# Shaping a minibinder for a bacterial HPt domain-containing protein

The starting design was an 88-residue minibinder whose two helices lay against a largely helical target, a bacterial HPt domain-containing protein. Every structure and binding outcome below was predicted from modelled complexes, not measured.

Target: MESTELAQLFDEQTQNVSHDVEEVRKQIHEHAHRVSKHALTGSRLACGVDFLKSSQINLDQKLNQLSEKLEKIKSHLASYRA

Starting design: MALKKLDDIIKTIEKLIEIWKKVLDELEEESKKSSKNPRSTTEHLTSYIGSMMYSDFWKRQLKVNIEKLEYIDDTLKEIRKEAKIIRA

Predicted complex (target, then binder):
């Protein structure tokens, strides 16, 4: 793979990762806001706790997917060095 | 360009780690307050919510997420290092 093709591939993967990180950032900020609201007031409903649980599971899944994507990028770059 | 964006991504991940640790600390503090001084139905419900937040499931998931973010941060830094070597 020539240097220009490697640079284009790396840029494309970096943009893809940036998009995933932005989605994670939005979820963490929204989740943090809701948790703080629940923690600071005593007028919470049980369905609010169920929503927090579902949001946490979704965030965990996105983190797993991001980690897998990054490992593939790392392995690809390492193969060029070898 | 890609290396600059990668630096921005790393900075964002490190901010998210700090935010998530703060959230965990806040949940732990609120759970302590709720279990110490129940006075009403609202306080009982708040104690129940605090107990769910303190359950093995919640505790494990929050800590695992922080560990995964830290792993992602480390992996991003390794990718940045490799990308700089290839560019050299």
């Amino acid at each position: 793979m020539e240097s220009t093709e490697l640079a284009q591939l790396f840029d494309e993967q970096t943009q893809n990762v940036s998009h995933d990180v932005e989605e994670v950032r939005k979820q963490i900020h929204e989740h943090a806001h809701r948790v703080s609201k629940h923690a600071l007031t005593g007028s919470r409903l049980a369905c609010g706790v169920d929503f927090l649980k579902s949001s946490q599971i979704n965030l965990d899944q996105k983190l797993n997917q991001l980690s897998e994507k990054l490992e593939k990028i790392k392995s690809h770059l390492a193969s060029y060095r070898a | 360009m890609a290396l600059k964006k990668l630096d921005d991504i790393i900075k964002t991940i490190e901010k998210l780690i700090e935010i998530w640790k703060k959230v965990l600390d806040e949940l732990e503090e609120e759970s302590k307050k709720s279990s110490k001084n129940p006075r009403s139905t609202t306080e009982h419900l708040t104690s129940y919510i605090g107990s769910m937040m303190y359950s093995d499931f919640w505790k494990r998931q929050l800590k695992v997420n922080i560990e995964k973010l830290e792993y992602i941060d480390d992996t991003l830094k390794e990718i940045r290092k490799e990308a700089k070597i290839i560019r050299a």

On binder helix 1, I9, I13, L16, W20 and V23 followed a nonpolar strip running from target V17 to V35. On helix 2, W58 rested against target H31, L52, K53 and Q56, while L69, I72, L76 and I79 covered the stretch from target L63 to K74. Among the polar links was a salt bridge from binder K68 to target D60. Each trial was made on, and compared with, the working design, meaning the best one so far.

## Trial 1: L6→A + T12→L

In the L6→A + T12→L variant, predicted recognition of the target was far poorer than in the starting design. Binder L6 had only grazed target F10 and T14, and binder T12 had rested on V21 and R25. The variant could not be placed reliably on the target. Alanine may have weakened the binder's own packing, or leucine may have crowded the interface, but the effects could not be separated. Both swaps were dropped.

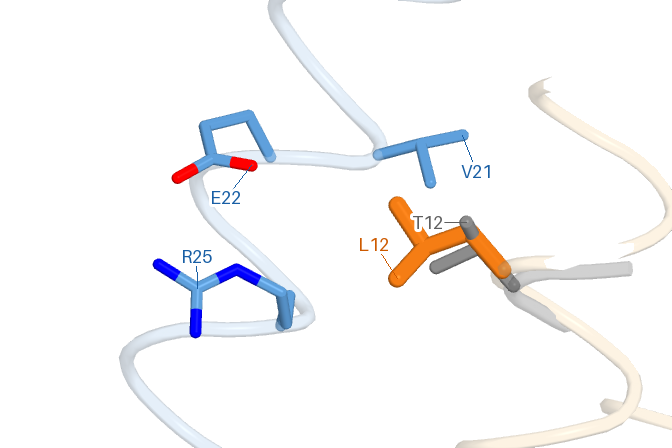
T12→L beside target V21, E22 and R25, with the old side chain gray, the new one orange and target residues blue. Only one of the repeated predictions is pictured each time, with dashes for its possible hydrogen bonds; the text goes by what most predictions agree on, which may be fewer bonds.

## Trial 2: Q61→G

Applied to this binder, Q61→G was predicted to be detrimental to binding. The glutamine had packed against target Q56. Glycine made a backbone hydrogen bond to that residue, but binder W58 lost its own contact there. Reduced packing, together with glycine's tendency to loosen helices, probably outweighed the new bond. Q61 stayed.

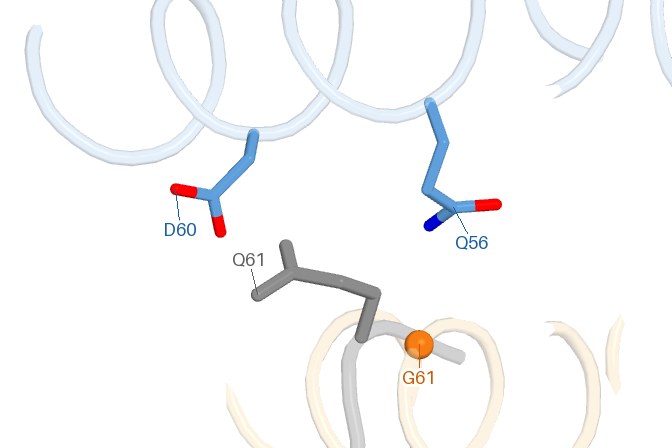
Q61→G near target Q56 and D60.

## Trial 3: S55→L

Once S55→L was introduced, the modelled interaction strengthened. Serine had made no lasting contact, whereas leucine reached target A39, whose small methyl group leaves room for a larger nonpolar partner.

Binder L27 also moved from target V35 to A39, binder E26 met target L40, and binder S51 hydrogen-bonded to target R44, while binder N65 and L69 lost target L63. The gain may therefore have come from a resettling of the whole interface. This variant became the working design.

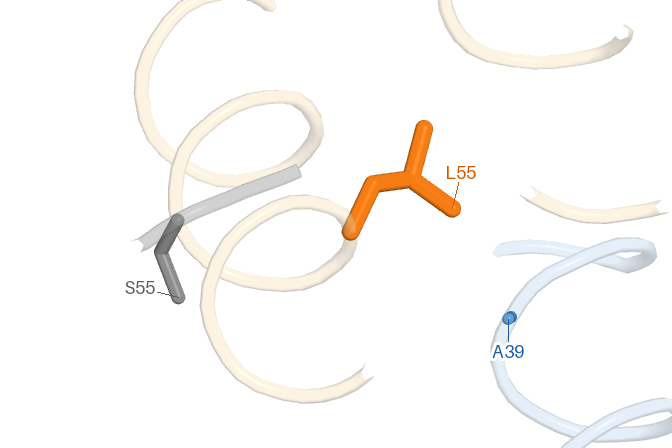
S55→L at target A39, with the old binder laid onto the new pose.

## Trial 4: K5→R + R87→F

Predicted affinity with K5→R + R87→F was an improvement over the working design. Binder R5 kept the lysine's packing on target T14, Q15 and S18, adding a salt bridge to D11 and a hydrogen bond to T14, as suits arginine's broad, charged tip. At binder position 87, arginine had found no stable partner, but phenylalanine settled on the nonpolar patch of target L6, A7 and F10.

Binder I86 gained target Y80, and the bond from binder S51 to target R44 disappeared. Either swap could have supplied the benefit, and both were carried forward.

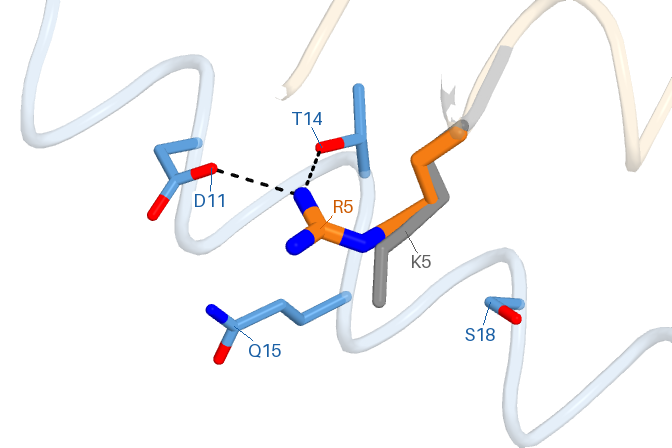
K5→R among target D11, T14, Q15 and S18.

## Trial 5: A2→S + F57→E

The binder received A2→S + F57→E, and the predicted outcome was essentially no change. Binder A2 had packed on target F10 and D11; serine kept F10 and hydrogen-bonded to D11. Glutamate gave up the contact of binder F57 with target K53 and formed no steady salt bridge, despite the opposite charges. Binder Y54 and W58 lost some packing while L27, N65 and L69 regained some, so the effects may have cancelled. Neither swap was kept.

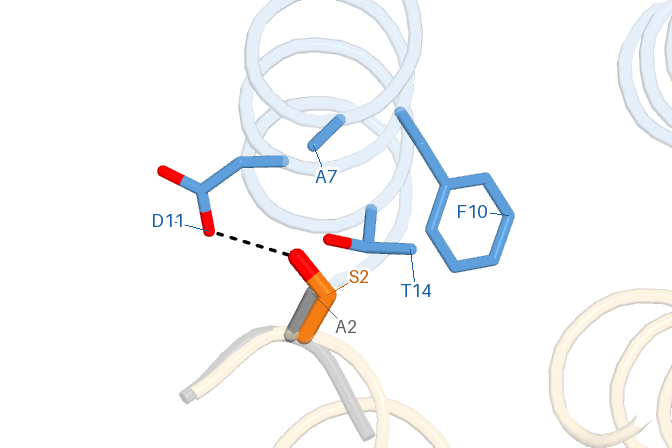
A2→S near target A7, F10, D11 and T14.

## Trial 6: K22→R

In the K22→R variant, computed recognition about equalled that of the working design. Neither side chain engaged the target consistently, and exchanging positive residues away from the interface would be expected to matter little. K22 remained.

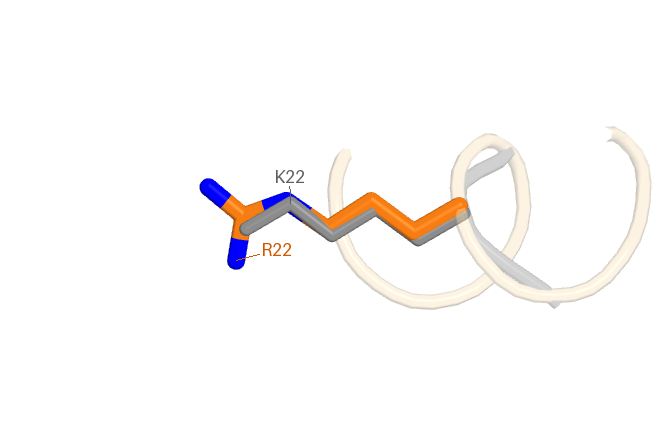
K22→R, with no target residue close enough to be drawn.

## Trial 7: I85→E

I85→E was predicted to be neutral for binding. Isoleucine had only brushed target R81, and glutamate did the same, although neighbouring binder E82 gained packing there. An opposite charge nearby was apparently not enough to make a useful ion pair. The swap was set aside.

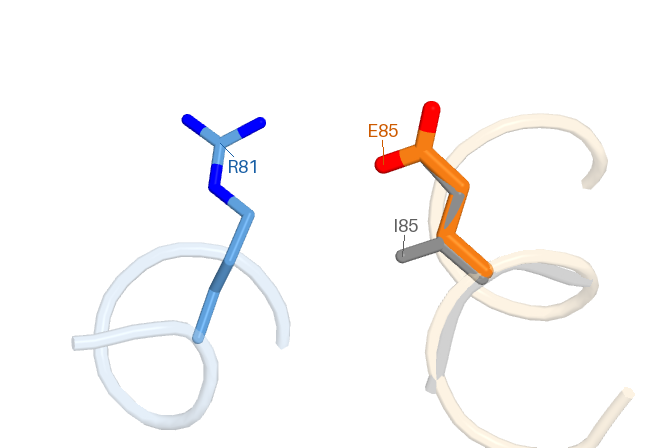
I85→E beside target R81.

## Trial 8: I13→E

With I13→E in place, the modelled interaction weakened. Binder I13 had packed on target V21, whereas glutamate made only glancing contact with V21 and L66. A carboxylate is costly to strip of water, and these nonpolar neighbours offer nothing in return, which probably explained the decline. Binder Y54 also lost target A39, while binder L69 regained target L63. I13 was retained.

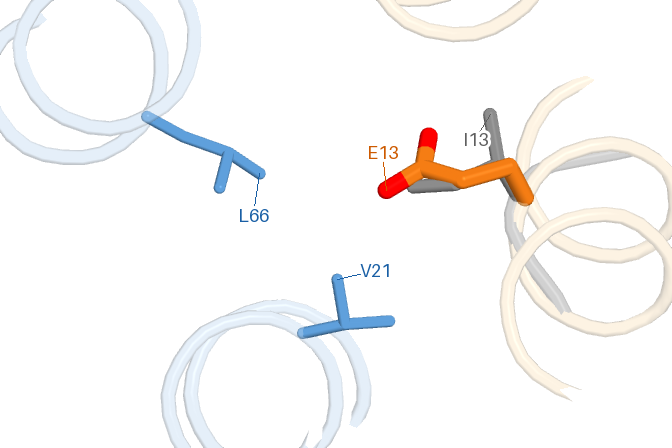
I13→E near target V21 and L66.

## Trial 9: I85→K

Predicted affinity with I85→K showed no real departure from the working design. Lysine packed against target R81, which isoleucine had hardly reached, but brought like charges close together. Binder S51 also recovered its bond to target R44. Since glutamate had been neutral too, position 85 appeared exposed enough to tolerate either charge. The working design was unchanged.

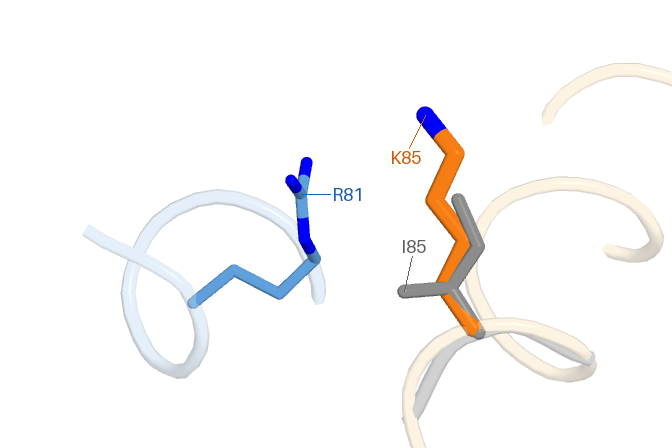
I85→K beside target R81.

## Trial 10: N65→T

The swap N65→T brought no clear change in predicted binding. Asparagine had hydrogen-bonded to target Q56, and threonine bonded to both Q56 and D60. However, the salt bridge from binder K68 to target D60 gave way to simple packing, and binder L69 regained target L63. One polar link seemed to have been traded for another. N65 stayed.

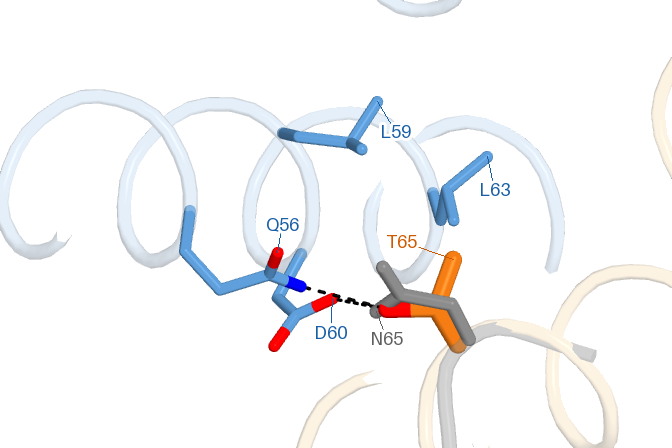
N65→T among target Q56, L59, D60 and L63.

## Trial 11: Y54→H

In the Y54→H variant, predicted recognition roughly matched that of the working design. Tyrosine had packed on target H38 and A39, while the smaller histidine only skimmed H38, S43 and V49. Binder I86 also lost target Y80. These losses carried no evident cost, suggesting that the tyrosine's packing contributed little. The swap was not adopted.

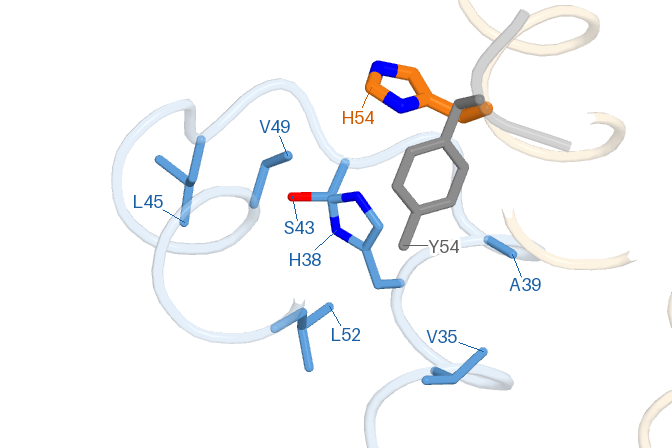
Y54→H near target H38, A39, S43 and V49.

## Trial 12: W20→F

Applied to the working design, W20→F was predicted to be beneficial for binding. Tryptophan had packed on target I28, H31 and A32. Phenylalanine kept these and added target L59, a contact tryptophan had made in the starting design but no longer held. The smaller ring, which has no polar NH to satisfy, may have seated better in this mostly nonpolar hollow. F20 joined the working design.

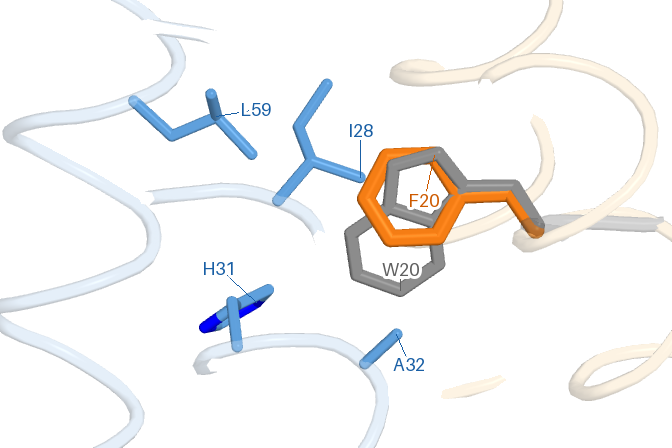
W20→F among target I28, H31, A32 and L59.

## Trial 13: I9→N + V64→I

Once I9→N + V64→I was introduced, the modelled interaction persisted about as before. Binder I9 had packed on target V17, S18 and V21. Asparagine lost V17 but held the others and hydrogen-bonded to S18. Binder position 64 stayed clear of the target with either residue.

Nearby, binder A2 and L6 gained packing while A2, R5 and I13 gave some up. The hydroxyl of target S18 may have made a polar side chain acceptable here. Neither swap was kept.

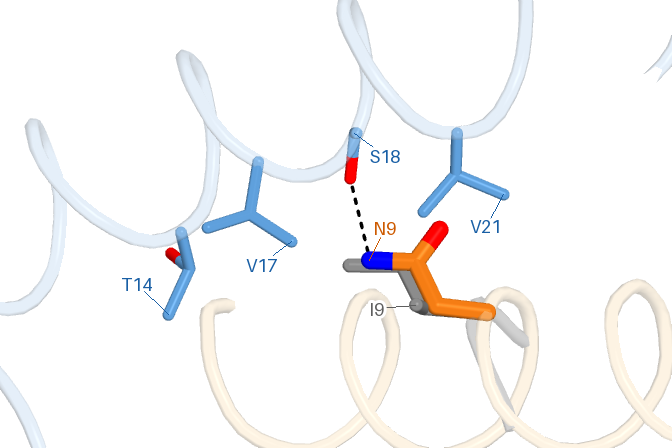
I9→N near target T14, V17, S18 and V21.

## Trial 14: I9→N + E67→S

Computed affinity with I9→N + E67→S stayed level with the working design. Binder N9 again exchanged packing on target V17 for a hydrogen bond to S18, and binder position 67 had no regular partner before or after. The same result with a different companion swap supported the inference that position 9 tolerates asparagine. Both swaps were left behind.

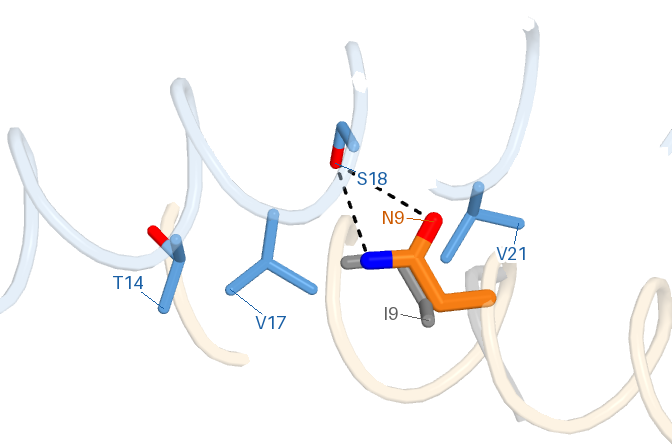
I9→N with target T14, V17, S18 and V21 around it.

## Trial 15: I19→L + E30→K

The binder was given I19→L + E30→K, with no appreciable change in predicted binding. Leucine kept the isoleucine's contact with target H29 and added A32. Lysine packed on target L40, as glutamate had, and also hydrogen-bonded to its backbone. The contacts did not explain why these additions brought no gain. Neither swap was carried forward.

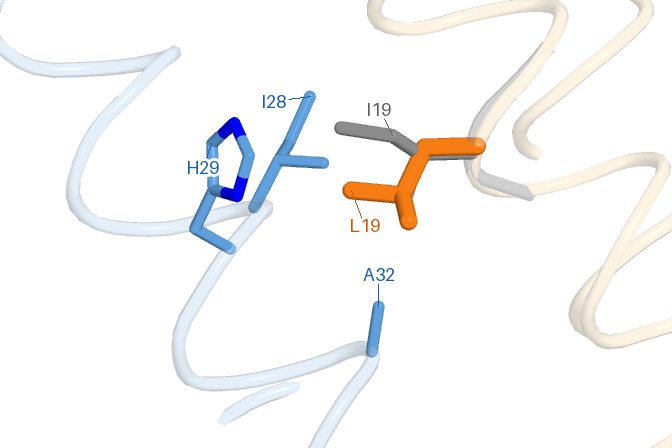
I19→L near target I28, H29 and A32.

## Trial 16: L69→R

In the L69→R variant, predicted recognition was far poorer than in the working design. Binder L69 had touched target I28 and L63, spanning two helical stretches of the target. With arginine, no dependable complex emerged. Forcing a long, charged side chain into this nonpolar seam probably disrupted the fit. L69 was retained.

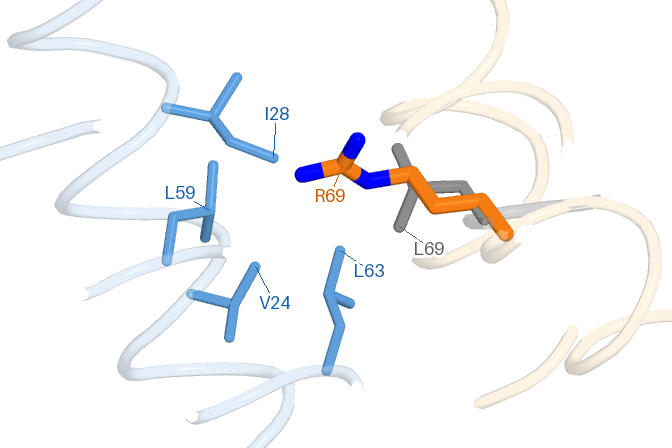
L69→R among target V24, I28, L59 and L63.

## The final design

The best design came from trial 12 and carried K5→R + W20→F + S55→L + R87→F. It was predicted to bind far better than the start, with a confidently modelled interface.

Final design: MALKRLDDIIKTIEKLIEIFKKVLDELEEESKKSSKNPRSTTEHLTSYIGSMMYLDFWKRQLKVNIEKLEYIDDTLKEIRKEAKIIFA

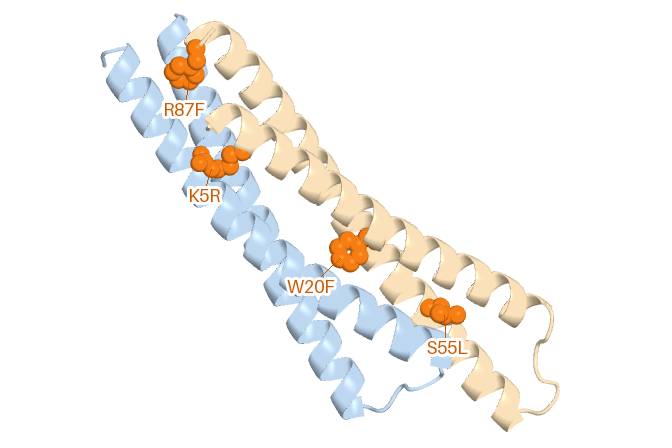
The whole final complex, with the target pale blue, the binder pale orange and side chains that differ from the start shown as orange spheres.

## What this target wants from a binder

The predictions favored a nonpolar centre: binder I13 against target V21, L69 between target I28 and L63, and phenylalanine over tryptophan at binder position 20. Binder L16, W58, I72, L76 and I79 extended this packing, although they were never varied. Leucine was preferred to serine at binder position 55, perhaps indirectly, since its contact with target A39 did not persist in the final model.

Toward the binder's termini, the models favored R5 by target D11 and T14 together with F87 on target L6, A7 and F10, a benefit shown only for the pair. Binder positions 22, 54, 65 and 85 tolerated the swaps tried, as did position 9 within paired swaps, and extra hydrogen bonds did not reliably help.

The predictions argued against glutamate at binder position 13, arginine at 69, glycine at 61, and the combination L6→A + T12→L. Above all, they favored well-fitted nonpolar side chains in the middle of the interface, with charges kept to its edges.